Mutating a nanobody against a CHRD domain-containing protein

The target, a CHRD domain-containing protein from an Acidobacteriota bacterium: MSNKFRYLIRVITFSFIAGIGVSAQTSLPAAYTSSSGSYILTLNSAGSESIKVKVDGSFTINSAGNDDTVKGTLLLSLNEETRLKIAGQMQGGSQSVPANITRSDVIGHFVKGTSCPTIRLAVEPLDLKTGGIEGRTGRLIFEFHETRDQMAELFCVWTRQINARKSRRGVVAAINKLMLGSQQ

The starting binder, a 124-residue nanobody: QVQLVESGGGLVQAGGSLRLSCAASRRLFDNFNVAWFRQAPGKEREFVAKIRWSSGSTTYGDSVKGRFTISRDKGKNTVYLQMDSLKPEDTAVYYCAAIGYVPSDGGNDLVLYWGQGTQVTVSS

Folding the sequences together gives this model.
């Protein structure tokens, strides 16, 4: 009586969301990623003033909460110009500037009234480090554009239910089940 | 370990020219960039110019475009910065840096090797 056998069968046959056409696949994570945007990261400088650098960013939703929040992964990408600017500010033993900054377990909140065809998600300012330098984001707005896949349709339903002040438990559960395995 | 030695700095009148040199202690690899940075008194160190060692492809900072030229001589393992039409605001310590790219998750990290710097002073 193997718990692994029951888990595998459940993952393979996960297609119970009526009318949405959920595909049951044993090993594929389901995730929902924003379009890429341009953002400002403010870094503490070894000098007297902070510096501001441009980064590209996206947000990947990994789970949905019953409090109408999401949890996900922030990816900030630094082009060579930005990395060279950061390198000019480095002191001490740190001589490496990473190409990306990734932050897991980031909380996102829907912008009031948002829904399809473009869902806007806000991430409140975050503290982070790159190249040994402390930095901080501003409030970040990520855009999720309507697509024909099942995850995008579930988010359209969720945001419409939020706006209509209807129960969201069913759609939140469906989203999280579809995302099963993406958190390994 | 790469060691870099800058030379060619000094005092020059505004409108004048200088040529800086950056000699490496050993052969540079094809995936290196070599760059010049500068730091004026009380200011942050800023990017000036870079050259890709393998291709000779160059990039310049906005404040020096059209006035400065970076070049390299593979046979001498040396990078040059020709500075023309110098202005008092070009006064700084100029640093040579060798820039390596190390694969990491999601891209290539920059790893830098710095020279000791050479002083350039532009009088009005």
């Amino acid at each position: 009586m193997s718990n692994k056998f029951r888990y595998l069968i459940r993952v393979i046959t996960f297609s119970f969301i009526a009318g949405i056409g959920v595909s049951a696949q044993t090993s594929l994570p389901a995730a929902y990623t924003s379009s890429s945007g341009s953002y400002i990261l403010t870094l503490n400088s070894a000098g007297s003033e902070s510096i501001k650098v441009k980064v590209d960013g996206s947000f990947t939703i990994n789970s949905a909460g019953n409090d109408d929040t999401v949890k996900g992964t922030l990816l900030l990408s630094l082009n060579e110009e930005t990395r060279l600017k950061i390198a000019g500010q480095m002191q001490g033993g740190s001589q490496s500037v990473p190409a990306n900054i990734t932050r897991s377990d980031v909380i996102g909140h829907f912008v009031k009234g948002t829904s399809c065809p473009t869902i806007r998600l806000a991430v409140e300012p975050l503290d982070l480090k790159t190249g040994g330098i402390e930095g901080r984001t501003g409030r970040l707005i990520f855009e999720f554009h309507e697509t024909r896949d099942q995850m995008a349709e579930l988010f359209c339903v969720w945001t419409r239910q939020i706006n209509a002040r209807k129960s969201r438990r069913g759609v939140v559960a469906a989203i999280n089940k579809l995302m099963l395995g993406s958190q390994q | 370990q790469v060691q870099l030695v800058e030379s060619g700095g000094g005092l020059v009148q505004a409108g004048g020219s200088l040529r800086l040199s950056c000699a490496a202690s050993r052969r540079l690899f094809d995936n290196f960039n070599v760059a010049w940075f500068r730091q004026a008194p009380g200011k942050e160190r800023e990017f000036v110019a870079k050259i890709r060692w393998s291709s000779g492809s160059t990039t310049y900072g906005d404040s020096v475009k059209g006035r400065f030229t970076i070049s390299r001589d593979k046979g001498k393992n040396t990078v040059y910065l020709q500075m023309d039409s110098l202005k008092p605001e070009d006064t700084a310590v100029y640093y040579c840096a060798a820039i390596g790219y190390v694969p990491s998750d999601g891209g290539n990290d920059l790893v830098l090797y710095w020279g000791q710097g050479t002083q350039v002073t532009v009088s009005s």

The site comprises a target helix, running through E80, R83, L84, A87, G88 and Q89, and the loop that follows it as far as N100. The starting binder meets the helix with framework residues F37, R45 and F47 and with K50 of CDR2, while its CDR3 reaches both helix and loop. Residues are numbered sequentially along each chain, without an antibody numbering scheme.

All structures and binding outcomes here are computer predictions, not measurements. Each variant is made from, and compared with, the best design so far, called the baseline.

(1) The first mutation is N108P, in CDR3, where N108 shares a hydrogen bond involving the backbone with target R83. With N108P, the predicted association with the target seems to deteriorate. The variant cannot be placed reliably. Proline lacks an amide hydrogen and restricts the backbone, either of which could disturb this part of the loop.

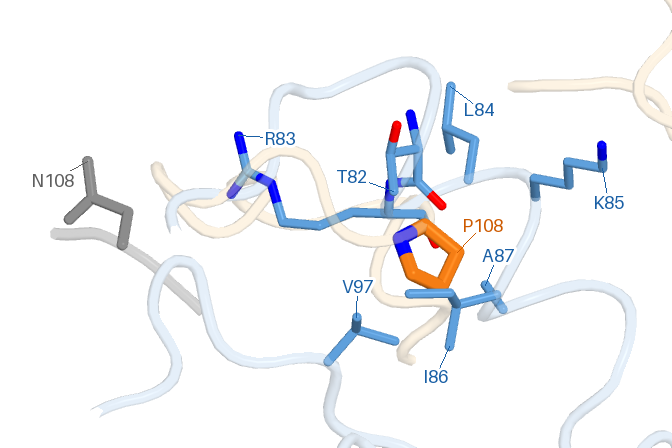
N108P near target R83, L84 and V97, overlaid on the earlier pose, with the old side chain gray, the new one orange and target residues blue. Only one of the repeated predictions is pictured each time, with dashes for its possible hydrogen bonds; some don't hold up in repeat predictions, and the text doesn't count them.

(2) L110I alters a leucine that rests against target R83 and L84 and bonds backbone to backbone with V97. The mutation seems to diminish predicted affinity, and no dependable pose emerges. Isoleucine is just as hydrophobic but branches closer to the backbone, so shape probably matters at this spot.

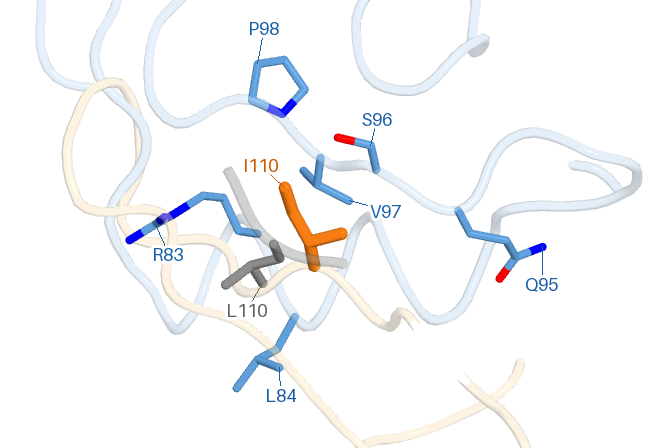
L110I near target R83, L84 and V97, overlaid on the earlier pose.

(3) G107I replaces a glycine that only grazes target A99 and N100. The G107I variant probably binds worse, according to the model, and its placement is uncertain. A glycine with few contacts may still let a loop turn in ways that a bulky, branched residue resists.

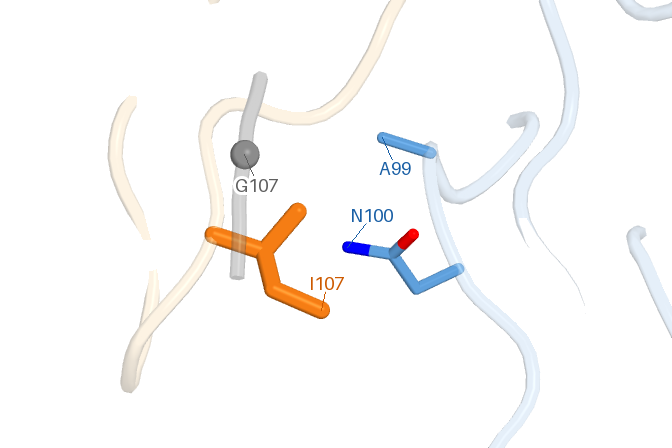
G107I near target A99 and N100, overlaid on the earlier pose.

(4) D105L and D109P come together. D105 brushes target N100, while D109 lies against P98 and hydrogen-bonds to the backbone of A99. This binder is predicted to hold the target more loosely, and it finds no clear pose. Removing the hydrogen-bonding side chain or stiffening the loop could be responsible, but the two mutations cannot be judged separately.

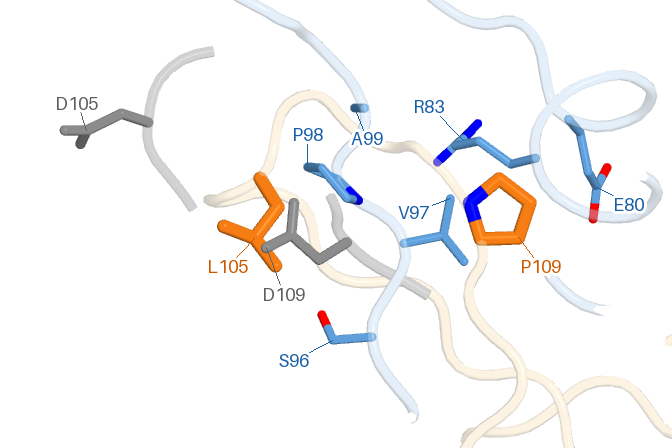
D105L and D109P near target R83, P98 and A99, overlaid on the earlier pose.

(5) G106T adds a side chain where glycine makes a backbone hydrogen bond with target N100. There is reason to expect that it makes binding neither stronger nor weaker. T106 bonds to N100 more extensively, including backbone to backbone, but binder D109 loses its bond to target A99. Gain and loss may cancel, and the baseline is retained.

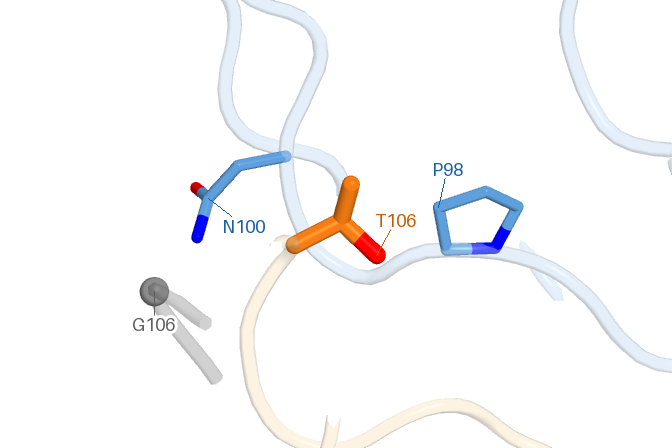
G106T near target P98 and N100, with the old binder overlaid on the new pose.

(6) L112A shortens a leucine that touches target A87 and pairs its backbone with Q95. With L112A, the modelled association seems to deteriorate, and the binder's position becomes uncertain. Alanine can still form backbone bonds, so lost hydrophobic contact with the helix is a plausible cause.

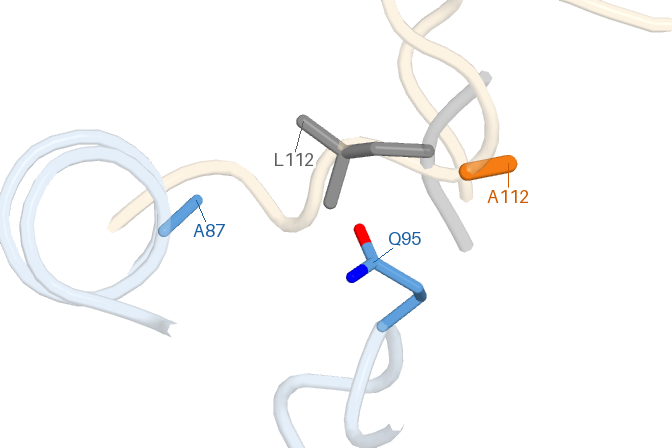
L112A near target A87 and Q95, overlaid on the earlier pose.

(7) D105H exchanges the aspartate at the edge of target N100 for a larger, mostly neutral ring. It seems to diminish predicted affinity, again without a trustworthy pose. So faint an original contact does not explain the result.

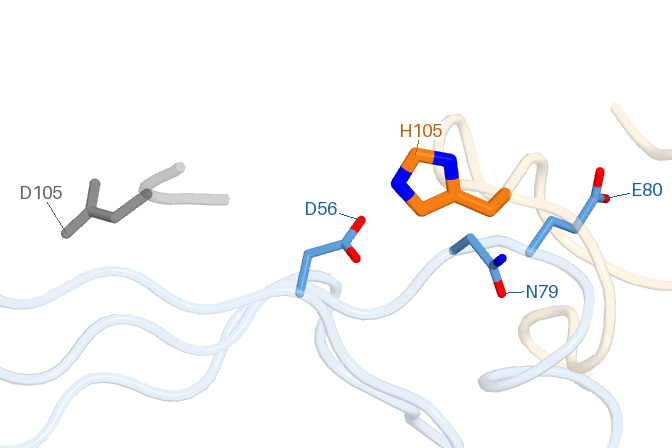
D105H near target D56, N79 and E80, overlaid on the earlier pose.

(8) D109L and L110M change neighbors: D109 meets target P98 and A99, and L110 meets R83, L84 and V97. The double variant probably binds better, by prediction, and becomes the baseline. The pose shifts, leaving L109 against target V97 and M110 in only light contact with Q95 and S96. Trading a charge for a hydrophobic side chain may suit the nonpolar surface around V97, although this comparison cannot apportion the credit.

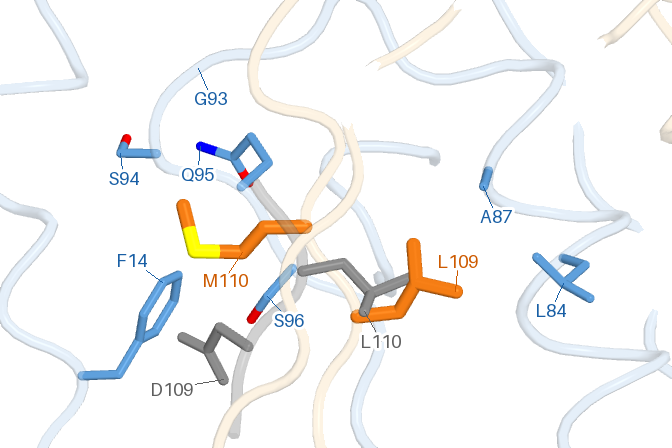
D109L and L110M near target L84, Q95 and S96, with the old binder overlaid on the new pose.

(9) L112F enlarges a residue that, in the new baseline, has no lasting contact with the target. Binding is predicted to be looser. The pose moves, and F112 finds no stable partner either, so the contacts leave the loss unexplained.

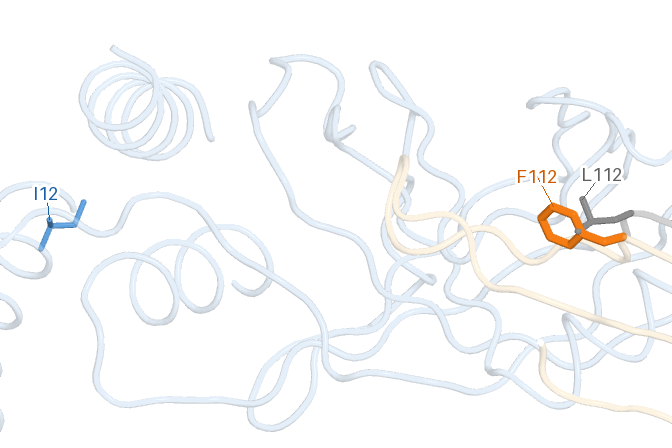
L112F with target I12.

(10) G106V and L109P alter a glycine now without a steady partner and the leucine lying against target V97. There is reason to expect that the pair makes binding weaker. V106 just reaches target N100, and P109 skims R83 and S96 through A99. One firm contact gives way to several faint ones, which may account for the loss, though valine could contribute.

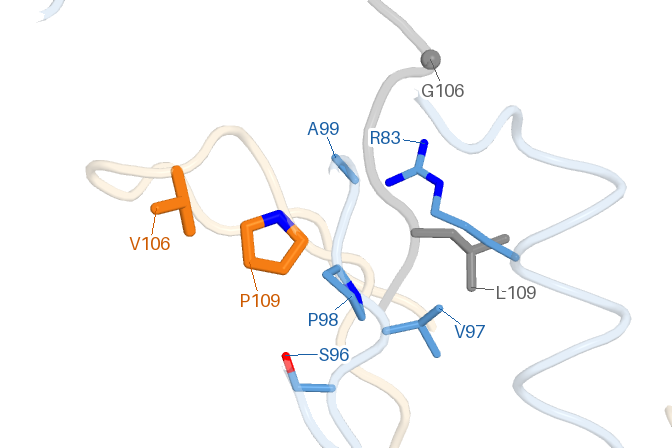
G106V and L109P near target R83 and S96 through A99, with the old binder overlaid on the new pose.

(11) L109W puts the largest side chain in place of the same leucine beside target V97. With L109W, the predicted association seems to deteriorate sharply, and no convincing pose remains. The indole ring is probably too large or too rigid for the space between the target's helix and loop.

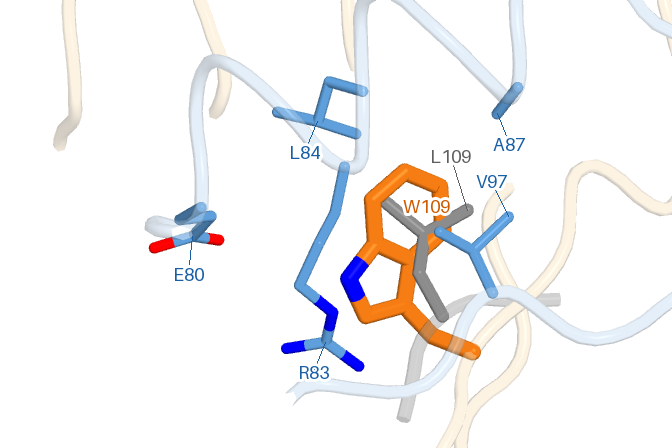
L109W with target R83, L84, A87 and V97.

(12) F32G removes a CDR1 ring that makes no consistent contact with the target. It seems to enhance predicted affinity greatly, and the variant becomes the baseline. G32 has no steady contact either, but binder Y101 gains packing against target E80, and binder V111 against G92. The effect is presumably indirect, perhaps through room or flexibility that lets CDR3 settle.

In this baseline, L109 lies against target R83 and L84 and pairs its backbone with V97, the role L110 had at the start. The CDR3 register, meaning which residue faces which part of the target, has moved by one position.

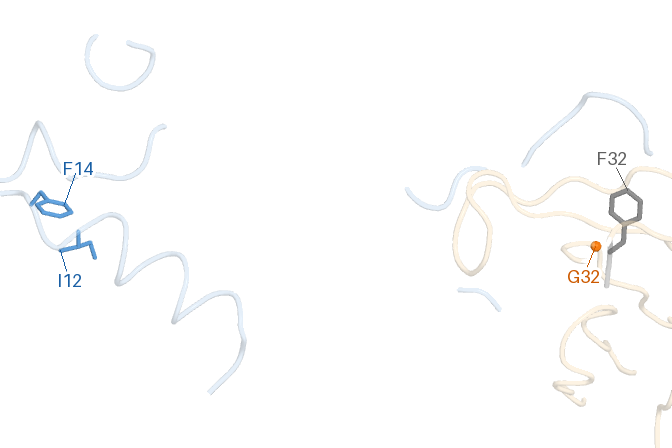
F32G with target I12 and F14.

(13) V111F enlarges a valine that nestles against target A87 and G92 and bonds backbone to backbone with G93. The V111F variant probably binds far worse in the model. The pose shifts and F111 lands on target S96. Binder F37 moves from target A87 to L84, and binder G107 loses its bond to R83. Alanine and glycine allow a close approach, which likely suits a compact valine better than a ring.

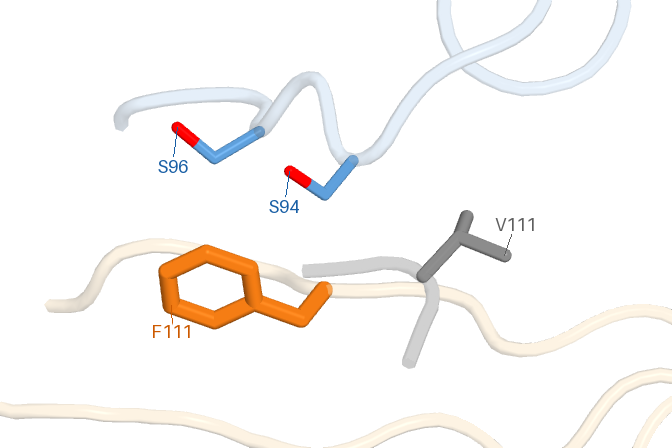
V111F near target S94 and S96, with the old binder overlaid on the new pose.

(14) L109D restores the starting aspartate in place of the leucine that now contacts target R83, L84 and V97. The binder is predicted to hold the target more loosely. In a shifted pose, D109 resumes its contacts with target P98 and A99, while binder F37 leaves A87 and binder E44 leaves I51. This single mutation isolates the value of L109 in this background: a carboxylate probably cannot replace leucine against a nonpolar patch.

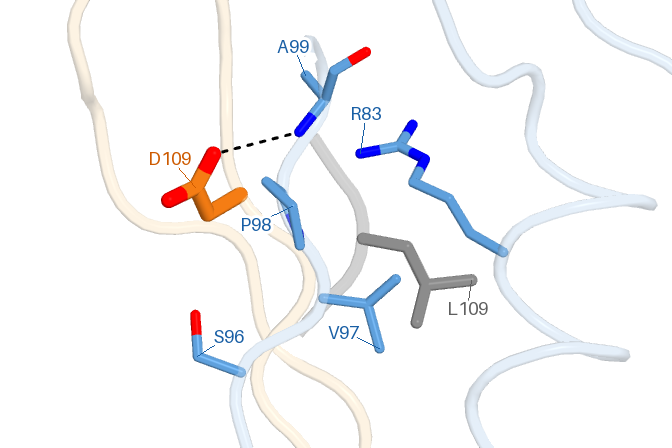
L109D near target R83, V97, P98 and A99, with the old binder overlaid on the new pose.

(15) G106T returns, this time replacing a glycine whose backbone bonds to target R83. There is reason to expect that it makes binding weaker. T106 bonds instead to target A99 and N100, the pose shifts, and the framework contacts with A87 and I51 are lost. Threonine seems to draw the loop toward N100, which would cost little in variant 5, where position 106 already sat there, but here disrupts the fit.

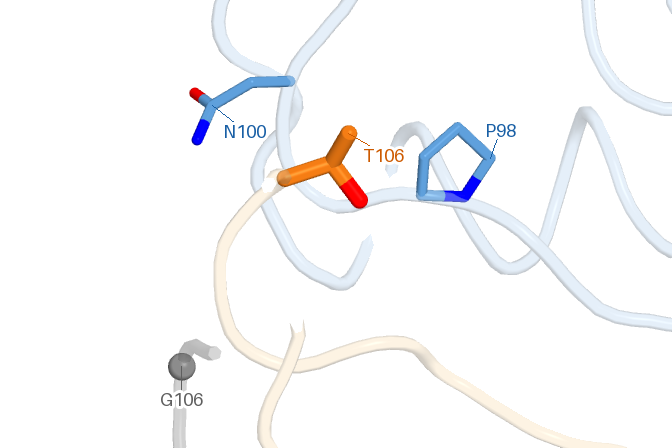
G106T near target P98 and N100, with the old binder overlaid on the new pose.

(16) L109D is combined with L112P. L109 contacts target R83, L84 and V97, whereas L112 only brushes G93. The pair seems to make the predicted association deteriorate severely. The binder shifts, with D109 on target P98 and P112 on A87, and G107 loses its bond to R83. The drop exceeds that of L109D alone, suggesting a further cost from proline, perhaps through backbone restriction.

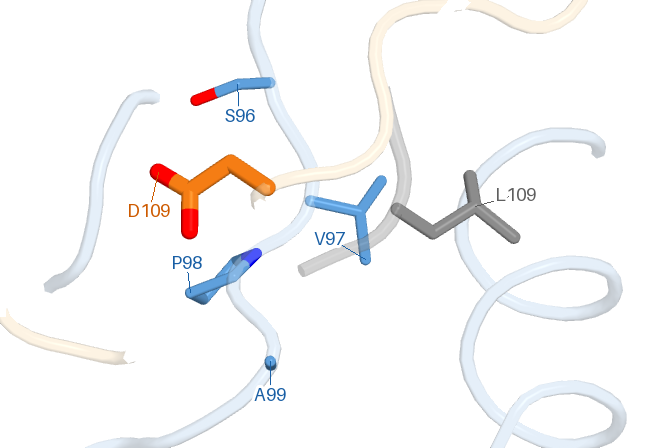
L109D near target S96 through A99, with the old binder overlaid on the new pose.

(17) G107D and N108W replace a glycine that bonds through its backbone to target R83 and an asparagine resting on P98. Together they seem to diminish predicted affinity greatly. D107 bonds to target A99 and N100, W108 takes over the bond to R83, and binder M110 moves onto R83 and L84. The loop appears to have slipped back to its starting register, though neither mutation can be singled out.

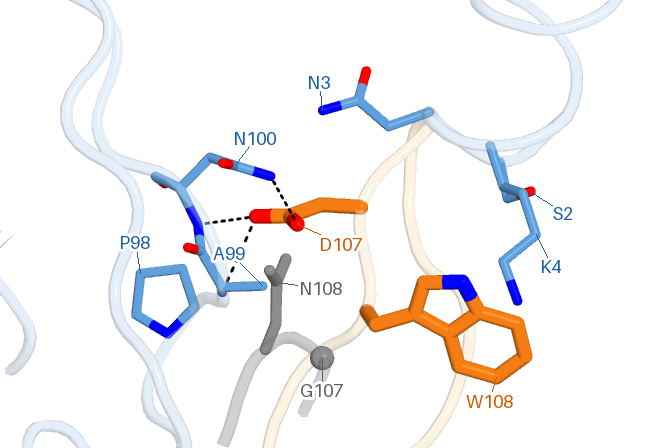
G107D and N108W near target P98, A99 and N100, with the old binder overlaid on the new pose.

(18) G106D and L109M alter the other glycine bonded to target R83, along with the leucine against R83, L84 and V97. This variant probably binds far worse, by prediction. D106 bonds to target A99 and N100, M109 lies along S96 through P98, and M110 again occupies R83 and L84. The resemblance to variant 15 suggests that a side chain at 106 promotes the shift, but methionine's share is unknown.

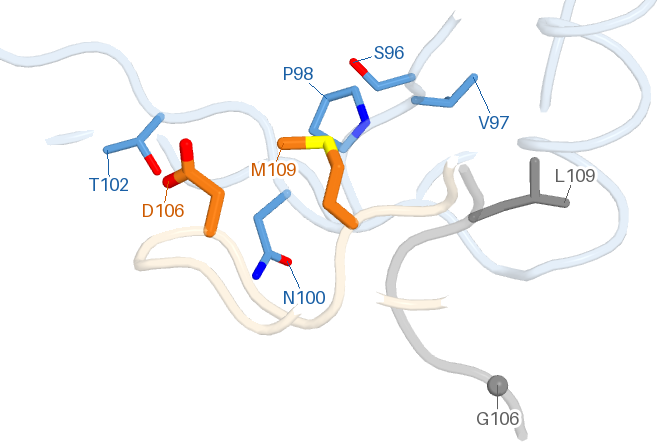
G106D and L109M near target V97, P98 and N100, with the old binder overlaid on the new pose.

The best design is variant 12, which carries F32G, D109L and L110M. It is predicted to bind far better than the starting nanobody, and its modelled interface is confident.

Its sequence: QVQLVESGGGLVQAGGSLRLSCAASRRLFDNGNVAWFRQAPGKEREFVAKIRWSSGSTTYGDSVKGRFTISRDKGKNTVYLQMDSLKPEDTAVYYCAAIGYVPSDGGNLMVLYWGQGTQVTVSS

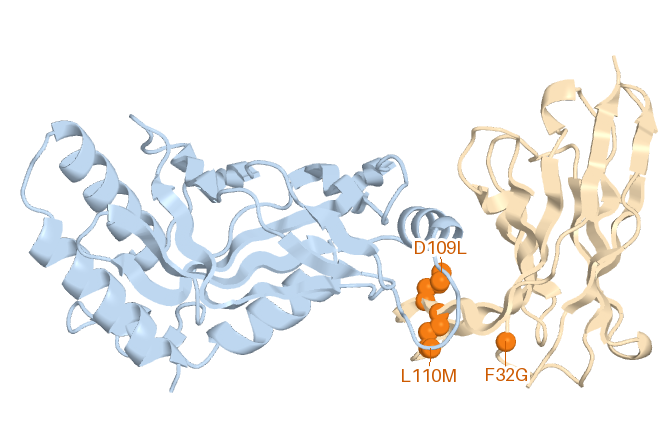
The final complex, with the target pale blue, the binder pale orange and the side chains that differ from the start as orange spheres.

For this target, the predictions favor a CDR3 that combines modest hydrophobic side chains with backbone hydrogen bonds. Leucine at binder position 109 covers target R83 and L84 and pairs with V97, while a compact valine at 111 fits against A87 and G92 and pairs with G93. Glycines at 106 and 107 bond through their backbones to R83. N108 rests on target P98 and M110 on S94 and S96, though methionine's own contribution is untested. Away from the interface, glycine is favored over phenylalanine at 32.

The modelled interface also draws on residues that are never varied. Binder F37, R45, F47 and W114 cover target L84, A87 and G88, binder E44 meets I51 and Q89, and K50 and Y101 give target E80 a salt bridge and a hydrogen bond. Binder D62 sits near the like-charged target E81, a possible liability.

The predictions disfavor aspartate or tryptophan at 109, an aromatic ring at 111, and every tested variant that puts proline in CDR3. They also argue against side chains at 106 and 107: once the loop is seated on R83, new hydrogen bonds to A99 and N100 come with a shifted pose and weaker predicted binding.